Biochemist: The target is the CNPV029 C-type lectin-like protein.

Target sequence: MGLNIYITCISILLSYTLYNYYYEYSRDNKITYLRESCHDNWVRHSDKCYFASLHKVSWKDGFDRCNLIGAKMLNNSILSEDRIPVILYKNHWLDKTGSAIFVKDEDYCEFVNYDNKKPFISTTSCNSSMFYVCVSDIMRLL

Starting minibinder sequence: SEEERERRIRKNREILRRLEMQLVINQEAEAAADPDDEEAMRLIHRNMRITRRLMRRIRALLAAA

Folding the sequences together gives this model.
Amino acid sequence: MGLNIYITCISILLSYTLYNYYYEYSRDNKITYLRESCHDNWVRHSDKCYFASLHKVSWKDGFDRCNLIGAKMLNNSILSEDRIPVILYKNHWLDKTGSAIFVKDEDYCEFVNYDNKKPFISTTSCNSSMFYVCVSDIMRLL
Amino acid sequence: SEEERERRIRKNREILRRLEMQLVINQEAEAAADPDDEEAMRLIHRNMRITRRLMRRIRALLAAA
Repeated sequence: MGLNIYITCISILLSYTLYNYYYEYSRDNKITYLRESCHDNWVRHSDKCYFASLHKVSWKDGFDRCNLIGAKMLNNSILSEDRIPVILYKNHWLDKTGSAIFVKDEDYCEFVNYDNKKPFISTTSCNSSMFYVCVSDIMRLL
Repeated sequence: SEEERERRIRKNREILRRLEMQLVINQEAEAAADPDDEEAMRLIHRNMRITRRLMRRIRALLAAA
């Protein structure tokens, strides 16, 4: 009777200690692992990382900001994805890379319009103010 | 190995540089945001806190190397 109580108390204490150690270890590894996959400010999708801007800028400024952080502005390939990350449901600029040839004039830039049931590519002045999205490959923190 | 250690250091320095640029972008967003838009300001400040925390972690890894 009394020995069973001591064994039970020791088991609970040991389990609590091992749980706390594992939690701290997993938290530290999770942070490191997330640096190997995607930054907490970024969303992982299809083995890429996405950052939706928190403010509106011109097309050129959005393009430059993505390059500054070692990423690329999102291009039209996102429209062929089966699921689009929720953070992209705001109108945002598109990079001209790939096959974006809808714009005849260098003063007009492409963006995705989400106002309808199905997103589609539209154009507006490159000096307009719009959100942008950066895309990066997964990075590894070692 | 020494080569692996040096490769890891170079990677961490590059990640730190990108985090520093991310912080600049967040500061620009803070300056451009409507100060009365409390939700936007909350998200911007949250992103700044997360970025600074990651920068501290990377700097600690580099100091230990």

Structural biologist: All structures here are computed, and each outcome is judged from the modelled interface rather than measured.

Biochemist: The first trial is R8N+L43K, one swap in each of the binder's helices. What happens?

Structural biologist: Binding is predicted to stay about the same, so the starting design remains the baseline. R8 rests against target L142, while N8 finds no steady partner. L43 only grazes target L54, and K43 brings a positive charge near target K90. Both changes look unfavorable, yet the pair is tolerated.

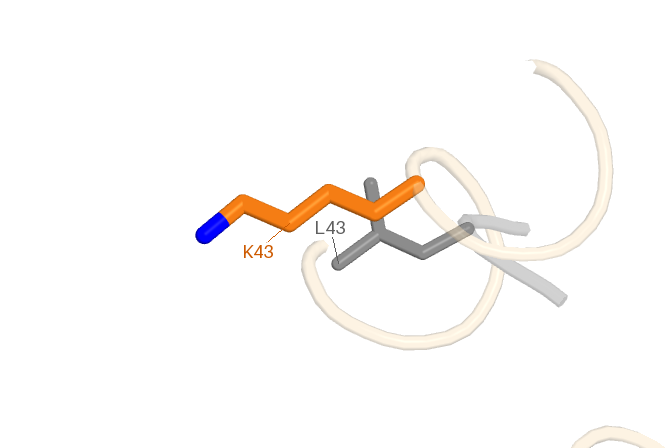
Binder swap L43K, with the old side chain gray and the new one orange; target residues, blue in close-ups, are too distant to appear here. The close-ups each come from a single predicted structure, whose polar contacts are dashed; the description keeps to bonds found in a majority of the models.

Biochemist: What about K11Q+L54E, in helices 1 and 2 respectively?

Structural biologist: This pair is predicted to improve binding and becomes the baseline. Binder position 11 skims target R140 and L142 either way. At binder position 54, a leucine lying against target H39 gives way to a glutamate near the similarly charged target D40. The pose shifts, and binder Q22 gains contact with target F51. Neighboring negative charges hardly explain a gain, so the repositioning may matter, but neither swap can take the credit alone.

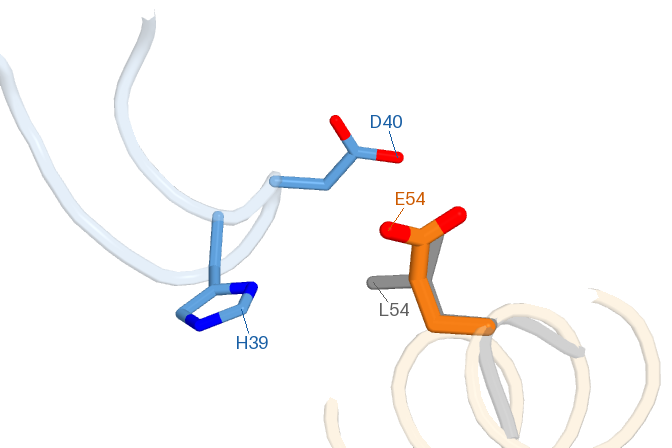
Binder swap L54E beside target H39 and D40, with the old binder laid onto the new pose.

Biochemist: How does I44H, in helix 2, compare with that baseline?

Structural biologist: It is predicted to bind far worse and is dropped. I44 makes a hydrophobic contact with target L54, whereas with histidine the binder cannot be placed reliably. A more polar ring probably suits that leucine poorly, though there is no trustworthy structure to show it.

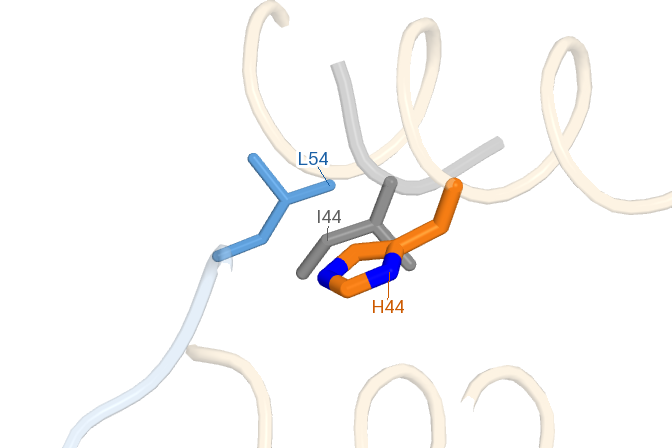
Binder swap I44H beside target L54.

Biochemist: And M21L+E28Q, both in helix 1?

Structural biologist: That variant is expected to be a much weaker binder, so the baseline stands. M21 lies against target L68 and I69, and E28 forms a salt bridge with target R65. After the swaps, the pose is uncertain. Leucine branches where methionine is slender, and glutamine removes the charge, so either or both could be responsible.

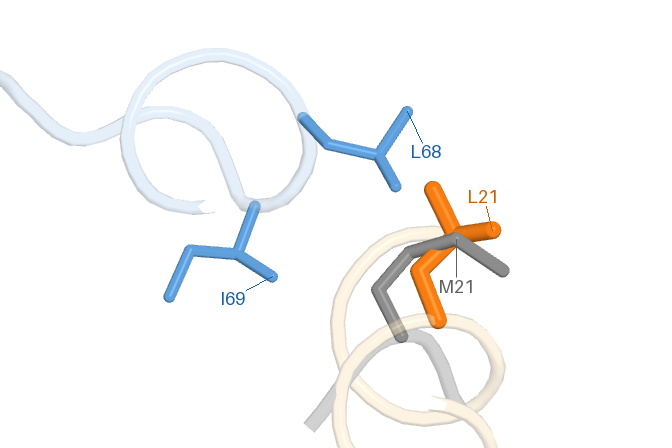
Binder swap M21L beside target L68 and I69.

Biochemist: What does L43T do in helix 2?

Structural biologist: Predicted binding is essentially unchanged, and L43 stays. Threonine, like leucine, only brushes target L54. With so little contact in this baseline, a smaller, more polar side chain apparently gives up little.

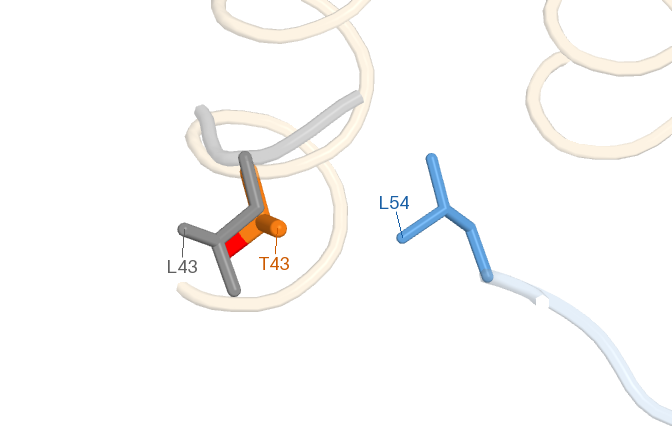
Binder swap L43T beside target L54.

Biochemist: How does A32Q fare, toward the end of helix 1?

Structural biologist: It is predicted to boost binding and is carried forward. Both alanine and glutamine sit against target H55, while elsewhere binder N47 loses its contact and backbone hydrogen bond with target N41. Glutamine's reach and polar tip may suit the target loop around H55, but these contacts alone do not explain the gain.

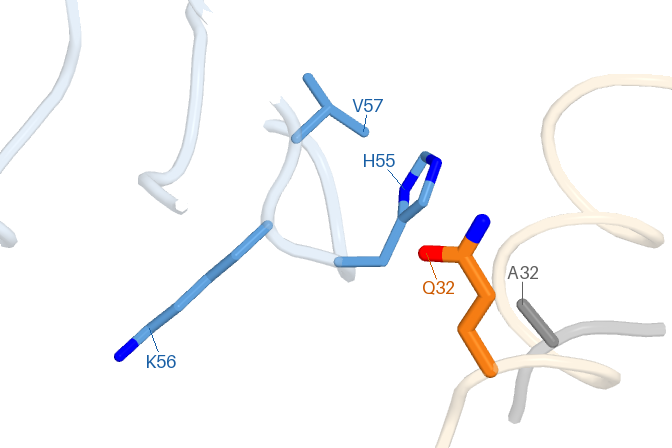
Binder swap A32Q beside target H55, K56 and V57.

Biochemist: Staying in helix 1, what comes of R18W+M21V?

Structural biologist: The pair is predicted to impair binding severely, and neither swap is kept. In the baseline, R18 leans on target I69 and G70, with M21 a helical turn away by target L68. The variant has no dependable pose. A bulky ring and a short branched residue replace two long, flexible side chains, which may spoil the fit, although their effects cannot be separated.

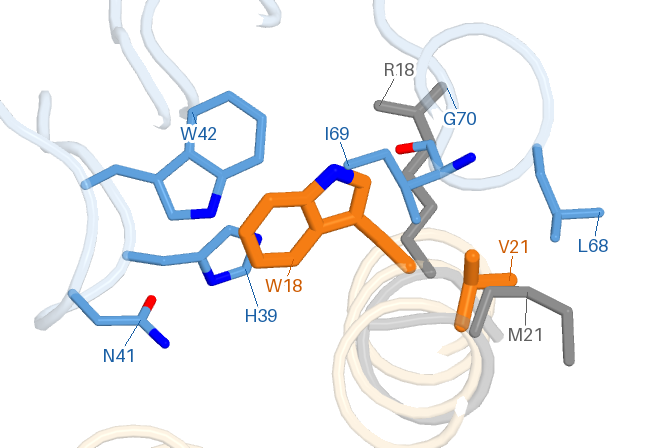
Binder swaps R18W+M21V laid onto the earlier design's pose, with target H39, N41, W42, L68, I69 and G70.

Biochemist: What is the result for E54H+L61I, both in helix 2?

Structural biologist: This variant is predicted to bind worse and is set aside. In the current baseline, E54 touches target H39 and D40, hydrogen bonding to H39 and to the backbone of D40. Histidine hardly reaches either. Binder L19 also loses contact with target H39, although binder N47 recovers its interactions with target N41. Binder position 61 has no steady target contact before or after.

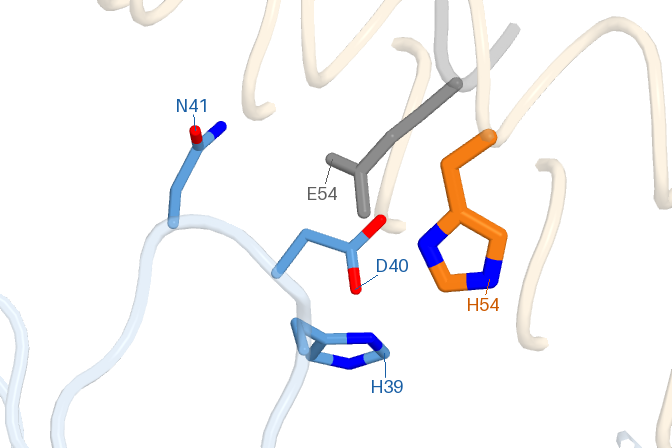
Binder swap E54H beside target H39, D40 and N41.

Biochemist: And L61I by itself?

Structural biologist: It is expected to bind about as well as the baseline, which keeps L61. Neither side chain engages the target consistently. That points to E54H as the likely cause of the previous trial's setback.

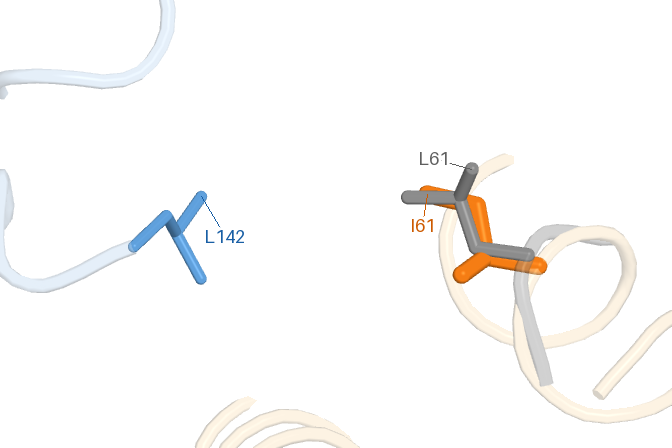
Binder swap L61I with target L142.

Biochemist: What happens with I50N, also in helix 2?

Structural biologist: The result is expected to be a stronger binder, and it becomes the baseline. I50 rests against target D40 and N41. Asparagine keeps the D40 contact and hydrogen bonds to N41, so an amide seems a better match for this polar loop than a hydrocarbon. Binder N47 also regains its contact and backbone hydrogen bond with target N41, and binder I25 now meets target F51.

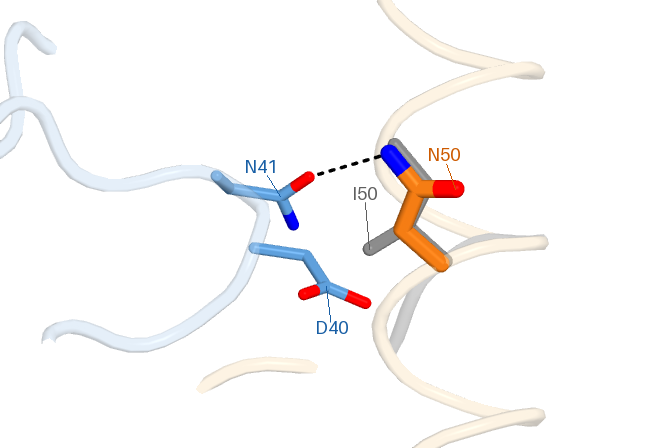
Binder swap I50N beside target D40 and N41.

Biochemist: How about Q32M+L43R, one in each helix?

Structural biologist: Together they are predicted to diminish binding, so both are dropped. In this baseline, Q32 touches target H55 and hydrogen bonds to the backbone of target K56. Methionine, lacking the amide, keeps only the H55 contact. L43 now sits against target L54, whereas arginine puts a positive charge near target K90. Binder I25 and A29 also lose target F51 and L54, respectively. Lysine at binder position 43 is tolerated in the first trial, which hints that the lost hydrogen bond matters, but that comparison involves a different baseline and partner swap.

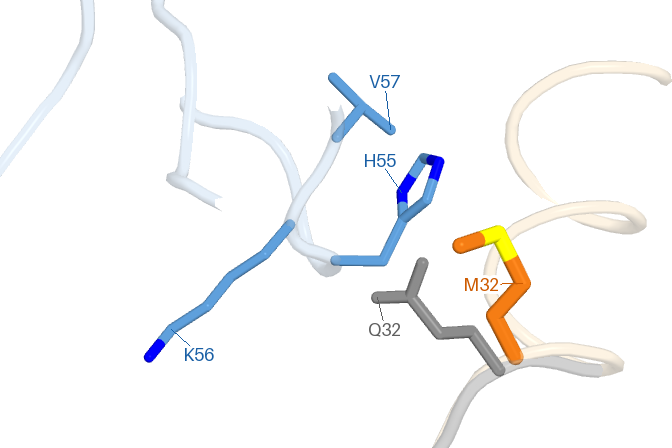
Binder swap Q32M beside target H55, K56 and V57.

Biochemist: What does E28Y do in helix 1?

Structural biologist: It is predicted to bind much worse, and E28 stays. Tyrosine lies against target R65 but cannot reproduce glutamate's salt bridge. The pose shifts, and binder Q32 loses its hydrogen bond to the backbone of target K56. Merely touching this arginine appears to be a poor substitute for pairing with its charge.

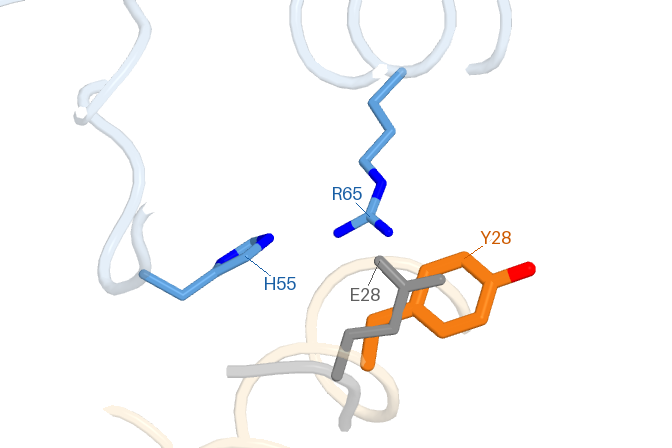
Binder swap E28Y beside target H55 and R65.

Biochemist: How does the trial with E4H+E54N turn out?

Structural biologist: A weaker binder is expected, so the baseline holds. Position 4, early in the binder's helix 1, has no stable target contact with either residue. The shorter N54 only grazes target H39 and D40, giving up glutamate's hydrogen bonds. Binder L19 and I25 lose target H39 and F51, respectively, and binder Q22 loses its hydrogen bond to target W42. E54N is the likelier cause, though it is not isolated here.

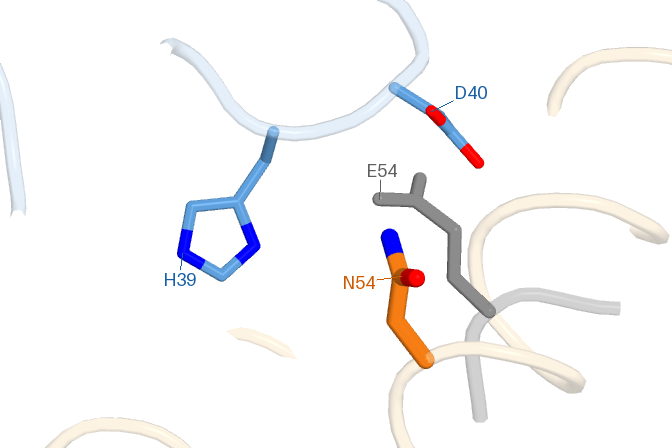
Binder swap E54N beside target H39 and D40.

Biochemist: What about E28H?

Structural biologist: This swap is predicted to diminish binding greatly and is not kept. Histidine hydrogen bonds to target R65, but it is usually neutral, and the salt bridge is gone. So are the links from binder I25 to target F51, binder A29 to target L54, and binder Q32 to the backbone of target K56. Together with E28Y, this suggests that the position needs a negative charge.

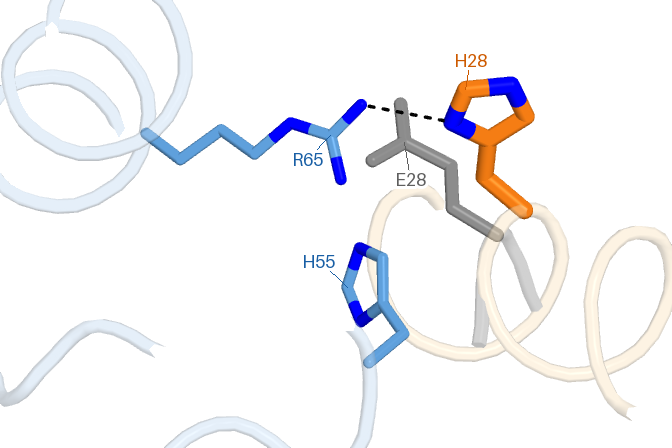
Binder swap E28H beside target H55 and R65.

Biochemist: And the combination E28R+E54L?

Structural biologist: It is predicted to bind far worse, leaving the baseline in place. Arginine abandons the salt bridge with target R65 and just skims target L68. Binder L54 contacts target H39 and M139 without glutamate's hydrogen bonds. Binder N12 gains contact with target L141 and hydrogen bonds to the backbones of target R140 and L142, but binder Q22, I25 and A29 lose their links to target W42, F51 and L54. The new contacts at the target's tail apparently cannot compensate, and both swaps may contribute to the loss.

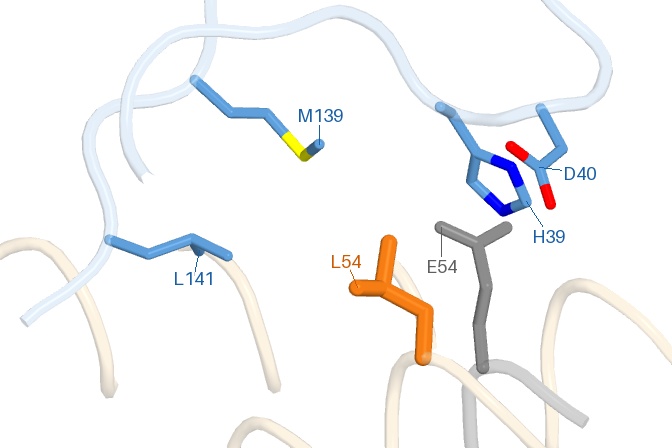
Binder swap E54L beside target H39, D40, M139 and L141.

Biochemist: What is the effect of E54Y?

Structural biologist: It is predicted to impair binding, so E54 is retained. Tyrosine still touches target H39 and D40, and hydrogen bonds to both the backbone and side chain of D40. However, the hydrogen bond to H39 disappears, and binder L19, Q22 and I25 lose their links to target H39, W42 and F51. Removing the charge repulsion is evidently not enough. Glutamate's bond to H39 may be what counts, since histidine, asparagine and leucine also lack it, although it is not seen in the trial that introduces E54.

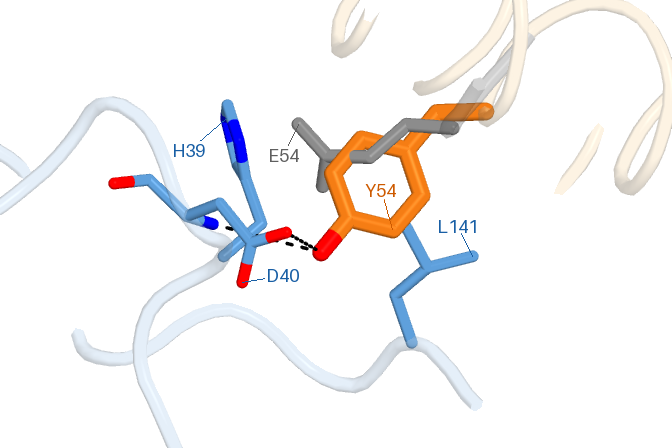
Binder swap E54Y beside target H39, D40 and L141.

Biochemist: Which design ranks best overall?

Structural biologist: The one carrying K11Q+A32Q+I50N+L54E. It is predicted to bind far better than the start, and its interface is modelled with confidence.

Final sequence: SEEERERRIRQNREILRRLEMQLVINQEAEAQADPDDEEAMRLIHRNMRNTRREMRRIRALLAAA

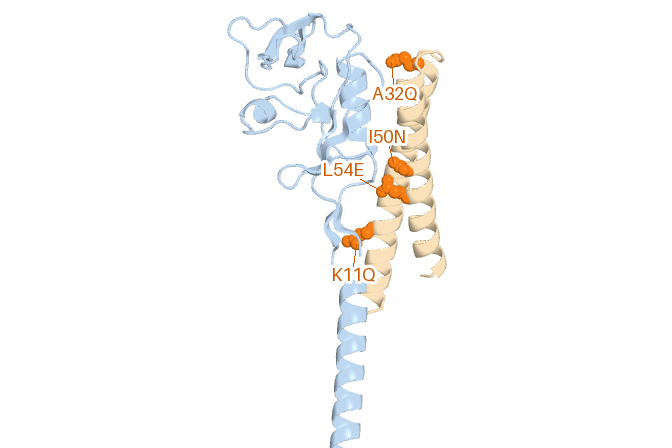
The whole final complex, with the target pale blue, the binder pale orange and the side chains that differ from the start as orange spheres.

Biochemist: So what does this target want from a binder?

Structural biologist: On helix 1, the predictions most clearly favor a negative charge at position 28, paired with target R65. They also favor glutamine at 32, which can reach the backbone of target K56. Hydrophobic M21 and I25 cover the target patch of F51, L68 and I69, while Q22 hydrogen bonds to target W42. Long, flexible side chains at binder positions 18 and 21 seem worth keeping, though that evidence comes only from paired swaps.

On helix 2, the predictions favor hydrophobic I44 against target L54, then polar residues along the target's H39 to N41 loop. Binder N47, N50 and T51 hydrogen bond with target N41, binder R53 forms a salt bridge with target D40, and binder E54 bonds to target H39 and the D40 backbone despite the nearby like charge.

Binder positions 8, 43 and 61 tolerate some change. The predictions argue against removing or reversing the charge at 28, placing histidine at 44, or replacing glutamate at 54, even with a residue that makes hydrogen bonds of its own.